# A nanobody against a Mytilus C-type lectin domain

The nanobody covers a largely acidic surface of a C-type lectin domain-containing protein from the mussel Mytilus, made up of one face of a helix and the neighboring loops and strands.

Target sequence: MEKVKEQIDTLRKEIIEKDNAFRKEKDQMKETATRHENTLSEIKKAEKLCSQGWEEYKEHCYQFNTKQSNWDEAEIECMKQEGYLLKIDDANEFRWIVARAIAHSVDDIWIGLRQNKNEWKWVVDDQTALFQKWNTNEPSGDADSAPLYVNKDEEADFLIESLNEKKKKIYQ

Starting nanobody: QVQLQESGGGLVQPGGSLRLSCAASGSDGPINYFGWYRQPPGKQREWVATINKDGRAAYADSVKGRFAISRDNAKNTVYLQMNDLKPEDTAVYYCNARERRDESWGQGTQVTVSS

The two are predicted to dock like this:
Amino acid sequence: MEKVKEQIDTLRKEIIEKDNAFRKEKDQMKETATRHENTLSEIKKAEKLCSQGWEEYKEHCYQFNTKQSNWDEAEIECMKQEGYLLKIDDANEFRWIVARAIAHSVDDIWIGLRQNKNEWKWVVDDQTALFQKWNTNEPSGDADSAPLYVNKDEEADFLIESLNEKKKKIYQ
Amino acid sequence: QVQLQESGGGLVQPGGSLRLSCAASGSDGPINYFGWYRQPPGKQREWVATINKDGRAAYADSVKGRFAISRDNAKNTVYLQMNDLKPEDTAVYYCNARERRDESWGQGTQVTVSS
Repeated sequence: MEKVKEQIDTLRKEIIEKDNAFRKEKDQMKETATRHENTLSEIKKAEKLCSQGWEEYKEHCYQFNTKQSNWDEAEIECMKQEGYLLKIDDANEFRWIVARAIAHSVDDIWIGLRQNKNEWKWVVDDQTALFQKWNTNEPSGDADSAPLYVNKDEEADFLIESLNEKKKKIYQ
Repeated sequence: QVQLQESGGGLVQPGGSLRLSCAASGSDGPINYFGWYRQPPGKQREWVATINKDGRAAYADSVKGRFAISRDNAKNTVYLQMNDLKPEDTAVYYCNARERRDESWGQGTQVTVSS
């Protein structure tokens, strides 16, 4: 009886000690993981995403340019800046772009949207334009490109325009 | 994953010509933007030329009129014809391929312009 009680008490003590050691190890692992996350976050912040004169939205860089040119000239100027004409992925990006375009006085803007074989595609990646914000009765006619028009009421939409029209641009 | 392989570098006398090639593999279609960059000895890498899928090209001012970028979409290959070479054109030349946010680089090919 006495010897069995002593053995049970020894096992209980051992279990408690192992449980305490496990909790300590778990806490150390949590601290290490938190430090790792903090270090990764700091490295990310220290990396400058965008060159001087470019604005960051999420993981993209944008330059709003007031110099007017036709669509082909605008694309060449983007390539000289190591960029491309704007692609708009979603409504949140669209709203941000509209707000910033107004701030830069960039209101009639070439974007990277072209028609090829009755499909509207982004020139940077040939993806079909899933996000679209056409004006009433657009797209229409034979024009192959679509500027973004932005007014003071923060209403903006895509229009059909001739490639030869001169417009401002957004580099991306 | 796009992979790029440059070729055509070498030693040439001033006033001479070289043609660089860069073949892309691992893409499902023609590369949207090919570029050439160069890194002169002891200097930072600098942009030389870019060509889009339709063959429209842009050049750095320092090479305009002497260099011509071209591409063969069937071979997914970009070329750089370098004419009237000068000692200051000496550099490692890098091929670049860009599909929006994805950017790939070759390992580089040495061009040396020396008397």

Numbering is sequential along each chain, without an antibody scheme. The target's helix presents Asp72, Glu75, Ile76, Met79 and Lys80, while its loops supply Glu82, Tyr84 and the stretch from Val123 to Asp126. All structures and effects on binding described here come from computation, not experiment. Each round changes the current lead, initially the starting nanobody, and is compared with it.

## Round 1: A57T

The binder's Ala57, in CDR2, has no steady contact with the target. With threonine, the nanobody is a poorer predicted binder and is set aside. It has no reliable pose, and the contacts do not explain why.

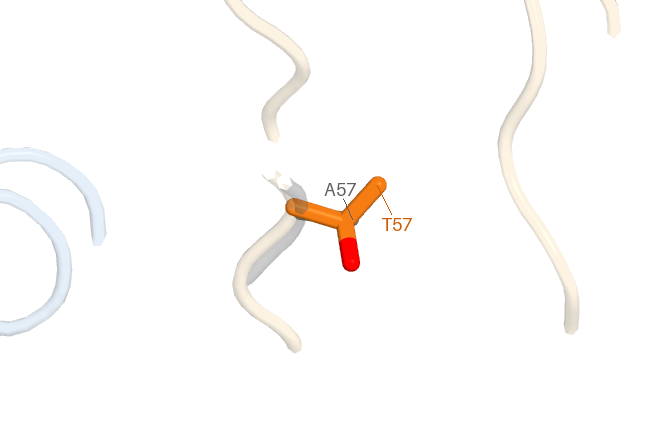
A57T, with the old side chain gray and the new one orange; target residues, blue in close-ups, are too distant to appear here. The close-ups each come from a single predicted structure, whose polar contacts are dashed; the discussion ignores those that don't recur across predictions.

## Round 2: D54Y

Asp54, also in CDR2, likewise lacks a lasting contact. The tyrosine variant underperforms in silico and is dropped. Its placement is uncertain, leaving the cause open.

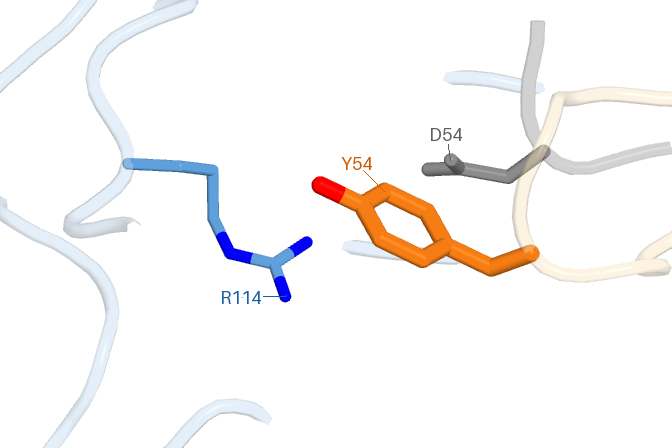
D54Y and target Arg114.

## Round 3: E99R

In CDR3, Glu99 does not consistently touch the target. Arginine makes a better predicted binder, which becomes the current lead. Arg99 forms a salt bridge with target Asp126, so reversing the charge probably suits this acidic loop. Elsewhere, binder Asn32 gains a hydrogen bond to the backbone of target Val124, and binder Ala58 settles against target Lys80.

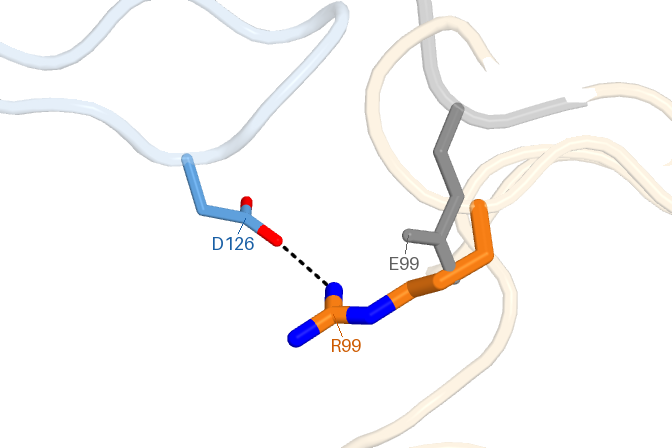
E99R and target Asp126.

## Round 4: K53S

Lys53 of CDR2 also pairs with target Asp126. Serine here underperforms in silico, so lysine stays. No dependable pose emerges, but a short, neutral side chain cannot replace a salt bridge, a likely reason for the loss.

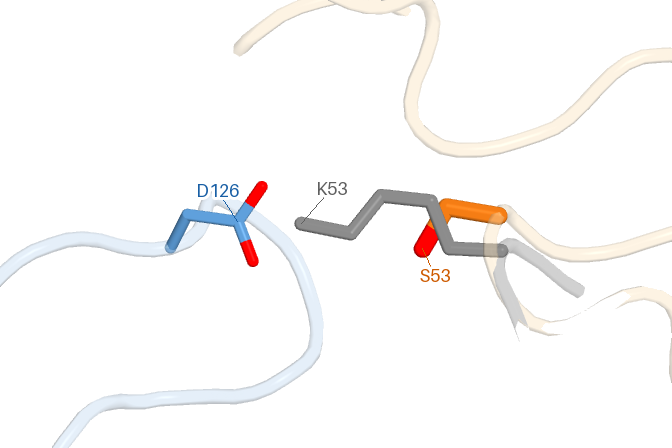
K53S and target Asp126.

## Round 5: A57V

In the current lead, Ala57 grazes target Ile76 and Met79. Valine yields a poorer predicted binder, with no clear pose, and is not kept. Like threonine, it branches close to the backbone, which this position may tolerate badly.

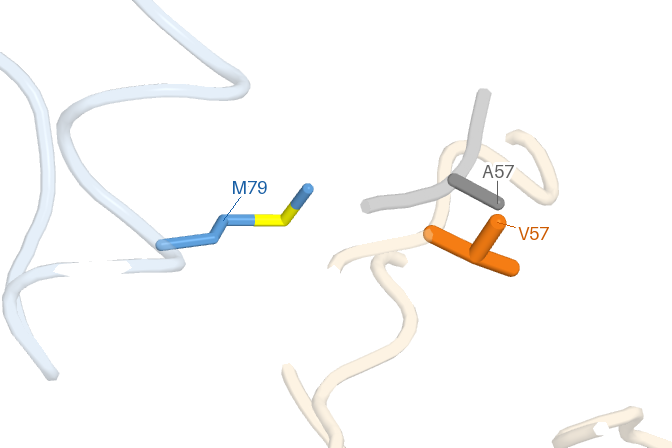
A57V and target Met79.

## Round 6: E103N

Glu103 of CDR3 holds no steady contact. The asparagine variant performs about as well in silico, and the current lead stands. Asn103 just brushes target Glu82, and the pose shifts. Among other exchanges, binder Tyr37 trades its hydrogen bond to target Glu82 for one to the Met79 backbone, and binder Asn52 loses its bond to target Glu75. Gains and losses appear to cancel.

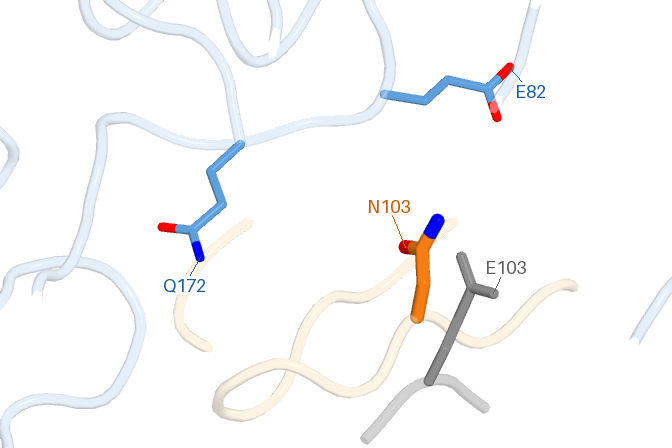
E103N with target Glu82 and Gln172.

## Round 7: Y33V

Tyr33 of CDR1 hydrogen-bonds to target Glu75 and lies against Met79, Tyr84 and Val124. Valine leaves a far poorer predicted binder, and tyrosine is retained. The variant cannot be placed with confidence, plausibly because valine has neither the reach to join the helix and loops nor a hydroxyl for the acid.

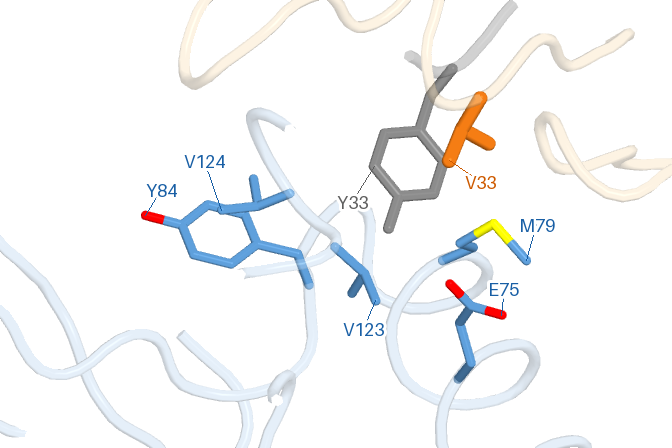
Y33V with target Glu75, Met79, Tyr84, Val123 and Val124.

## Round 8: R99I

Binder Arg99 carries a salt bridge to target Asp126. Replacing it with isoleucine gives a design that underperforms in silico and is discarded. The pose is unresolved, though a nonpolar side chain would presumably offer the aspartate little.

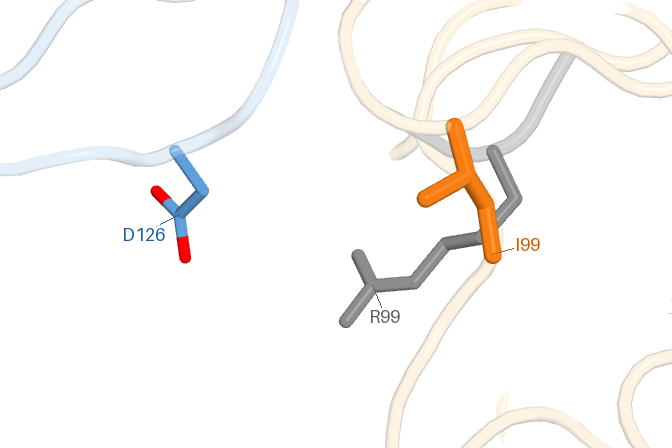
R99I and target Asp126.

## Round 9: N32L + Y33E

In CDR1, Asn32 touches target Val124 and hydrogen-bonds to its backbone and to Asp126, while Tyr33 spans Glu75, Met79, Tyr84 and Val124. The double variant is a poorer predicted binder and goes no further. It has no trustworthy pose. Leucine gives up side-chain hydrogen bonding and glutamate may repel target Glu75, but the two effects cannot be separated.

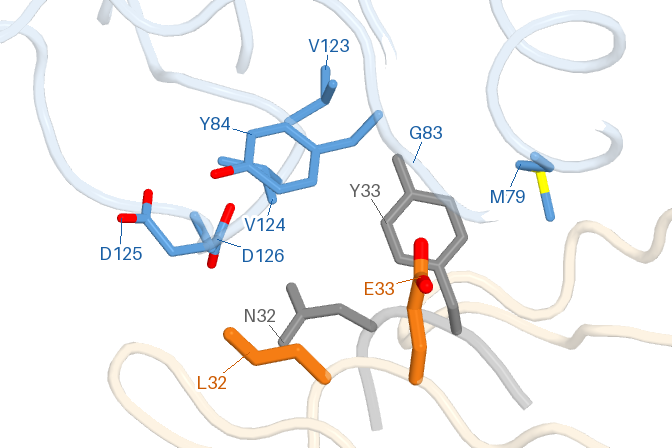
N32L + Y33E with target residues including Met79, Tyr84, Val124 and Asp126.

## Round 10: P30V + R56F

Pro30 of CDR1 has no stable contact, whereas Arg56 of CDR2 rests on target Asp72 and forms a salt bridge with Glu75. Together the changes underperform in silico, and neither is kept. With the pose in doubt, either a loosened CDR1 or the missing salt bridge could be responsible.

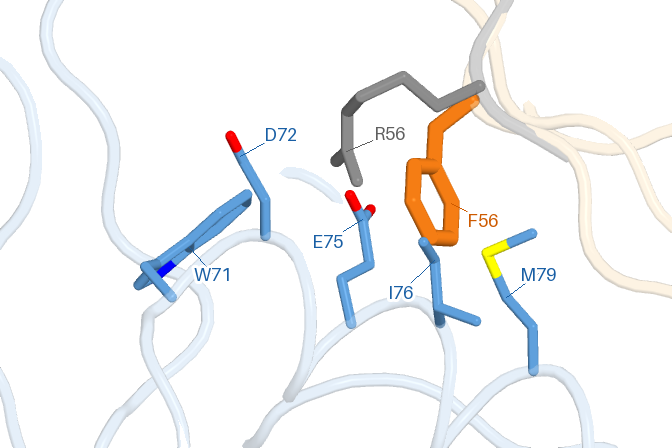
R56F, laid onto the earlier design's pose, with target Trp71, Asp72, Glu75, Ile76 and Met79.

## Round 11: Y33F + A58I

Binder Tyr33 bonds to target Glu75 through its hydroxyl, amid its nonpolar contacts, and Ala58 of CDR2 sits against target Met79 and Lys80. This pair produces a far poorer predicted binder, and the current lead holds. No convincing pose is found. Phenylalanine lacks the hydroxyl and isoleucine may crowd the helix, but neither is tested alone.

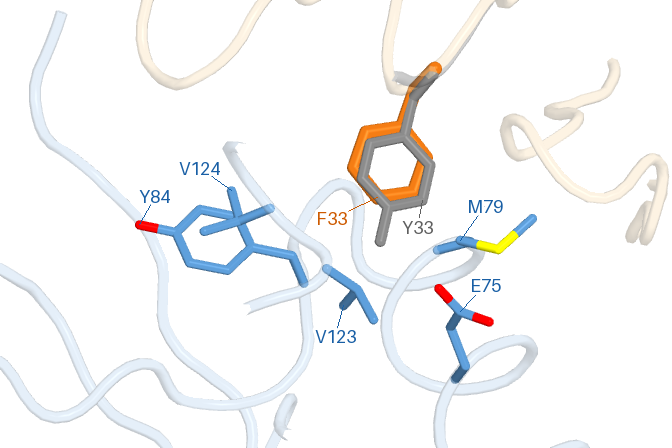
Y33F, laid onto the earlier design's pose, with target Glu75, Met79, Tyr84, Val123 and Val124.

## Round 12: N32P

Binder Asn32 meets target Val124 and hydrogen-bonds to its backbone and to Asp126. The proline variant outperforms the current lead in silico by a wide margin and replaces it. Pro32 nestles against target Val124 and Asp125 without those bonds.

CDR3 adjusts as well. Arg99 exchanges its salt bridge for packing and a backbone hydrogen bond at target Asp125, Arg100 leaves Asp125 and gains contact with target Tyr84, and Arg101 no longer lies near the like-charged target Lys87. Proline may stiffen CDR1 in a shape that fits this surface.

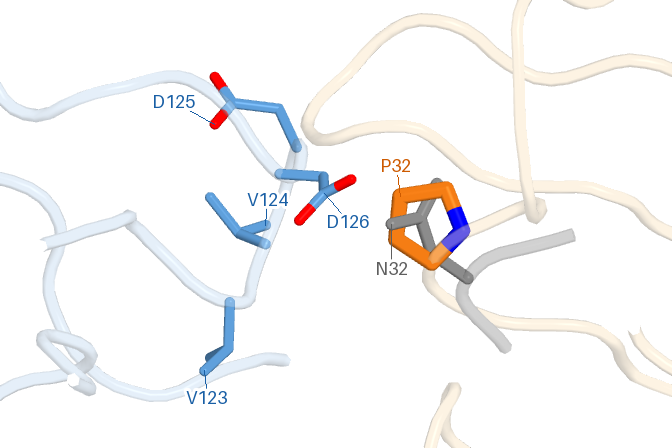
N32P with target Val123, Val124, Asp125 and Asp126.

## Round 13: N52H

Asn52 of CDR2 lies against target Glu75 and hydrogen-bonds to it. Histidine makes a poorer predicted binder, so asparagine remains. His52 instead touches target Val123 and bonds to its backbone, while binder Lys53 and Arg56 add some packing. These gains apparently do not repay the lost bond to the helix.

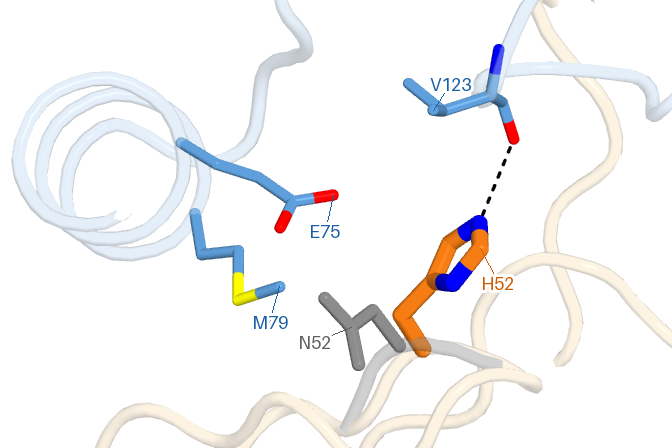
N52H with target Glu75, Met79 and Val123.

## Round 14: D54Y + R56L

Binder Asp54 now skims target Arg114. Binder Arg56 forms salt bridges with target Asp72 and Glu75 but also sits near the like-charged Arg114. The combination outperforms the current lead in silico and is carried forward.

Tyr54 lies against target Arg114 and Val123, and Leu56 covers Asp72, Glu75, Ile76 and Met79. Broader packing and relief of repulsion may outweigh the salt bridges. Neither change can take sole credit: D54Y alone underperformed in silico in round 2, though on an earlier background.

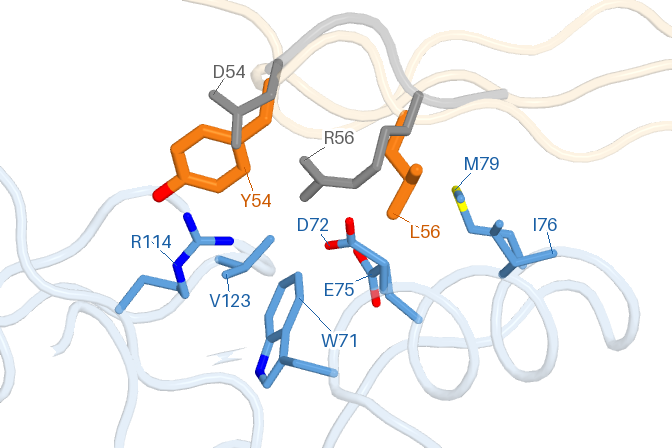
D54Y + R56L with target residues including Asp72, Glu75, Ile76, Met79, Arg114 and Val123.

## Round 15: Y33L + L56N

Both binder residues press on target Glu75 and Met79, with Tyr33 extending to Tyr84 and Val124, and Leu56 to Asp72 and Ile76. A far poorer predicted binder results, and both changes are rejected. Leu33 only grazes Met79. Asn56 hydrogen-bonds to Asp72 and touches Glu75, but leaves the helix's nonpolar residues. Binder Tyr37 also loses its packing against target Glu82. Thinner packing probably explains the decline, though each change's share is unknown.

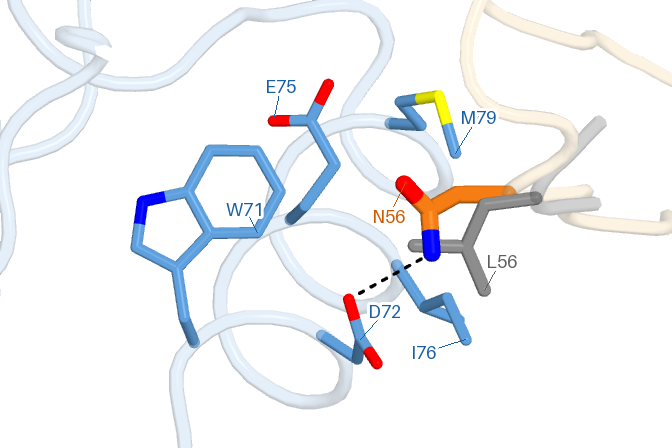
L56N with target Trp71, Asp72, Glu75, Ile76 and Met79.

## Round 16: L56D

Binder Leu56 covers the target helix from Asp72 to Met79. The aspartate variant underperforms in silico, so leucine stays. Asp56 loses that packing and puts a negative charge beside target Asp72, and both effects likely count against it.

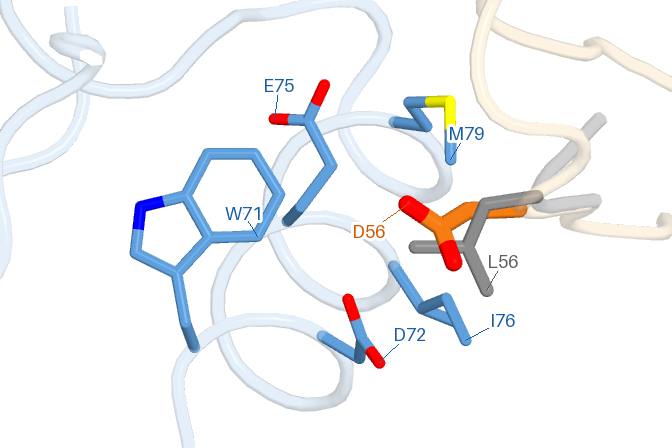
L56D with target Trp71, Asp72, Glu75, Ile76 and Met79.

## Round 17: R101S

Arg101 of CDR3 leans on target His60 and hydrogen-bonds to it. Serine gives a comparable predicted binder, and the current lead is unchanged. Ser101 scarcely reaches His60, suggesting that this contact contributes little.

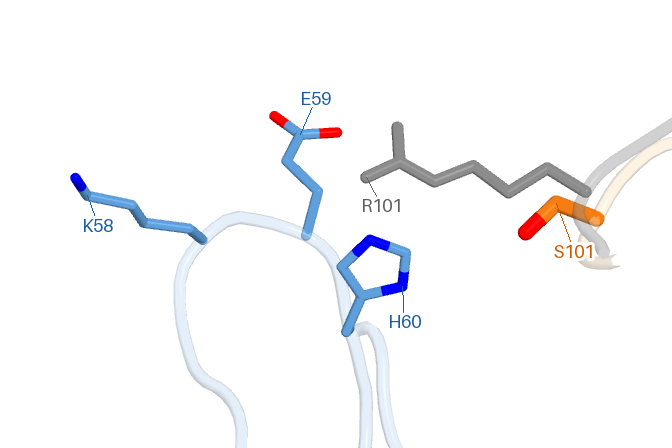
R101S with target Lys58, Glu59 and His60.

## The resulting design

The best design is that of round 14, carrying N32P + D54Y + R56L + E99R. It is a far better predicted binder than the starting nanobody, and its interface is modelled with confidence.

Final nanobody: QVQLQESGGGLVQPGGSLRLSCAASGSDGPIPYFGWYRQPPGKQREWVATINKYGLAAYADSVKGRFAISRDNAKNTVYLQMNDLKPEDTAVYYCNARRRRDESWGQGTQVTVSS

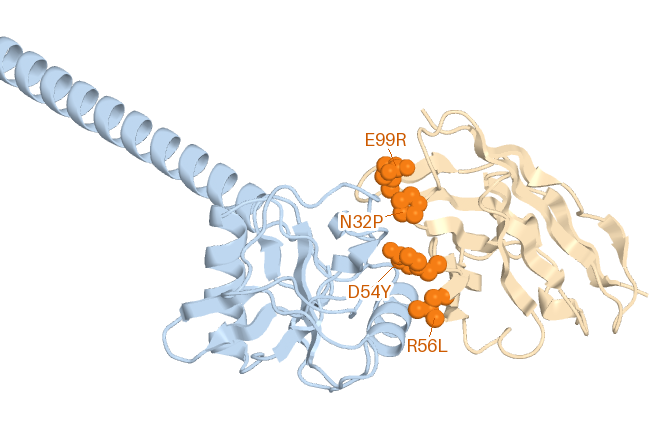
The final complex, with the target pale blue, the binder pale orange and the side chains that differ from the start as orange spheres.

## What this target wants from a binder

The predictions favor nonpolar cover around target Met79 and Val124, with polar partners for the nearby acids. Binder Tyr33 supplies both, and every variant that replaces it is a poorer predicted binder. Proline is favored at binder position 32, against the target's Val124 loop. Leucine at 56, on the helix, is favored together with tyrosine at 54, against target Arg114 and Val123.

Among polar binder residues, the predictions favor asparagine at 52 for target Glu75, and lysine at 53 and arginine at 99 for the loop bearing Asp125 and Asp126. Binder Tyr37, Trp47, Thr50, Arg98 and Arg100 also contact the target but are never varied, while positions 101 and 103 each tolerate the one substitution tried.

The predictions argue against threonine or valine at binder position 57, histidine at 52, an acid at 56, and removing the positive charge at 53 or 99. Even on this acidic surface, they suggest that a close fit can be worth more than a salt bridge.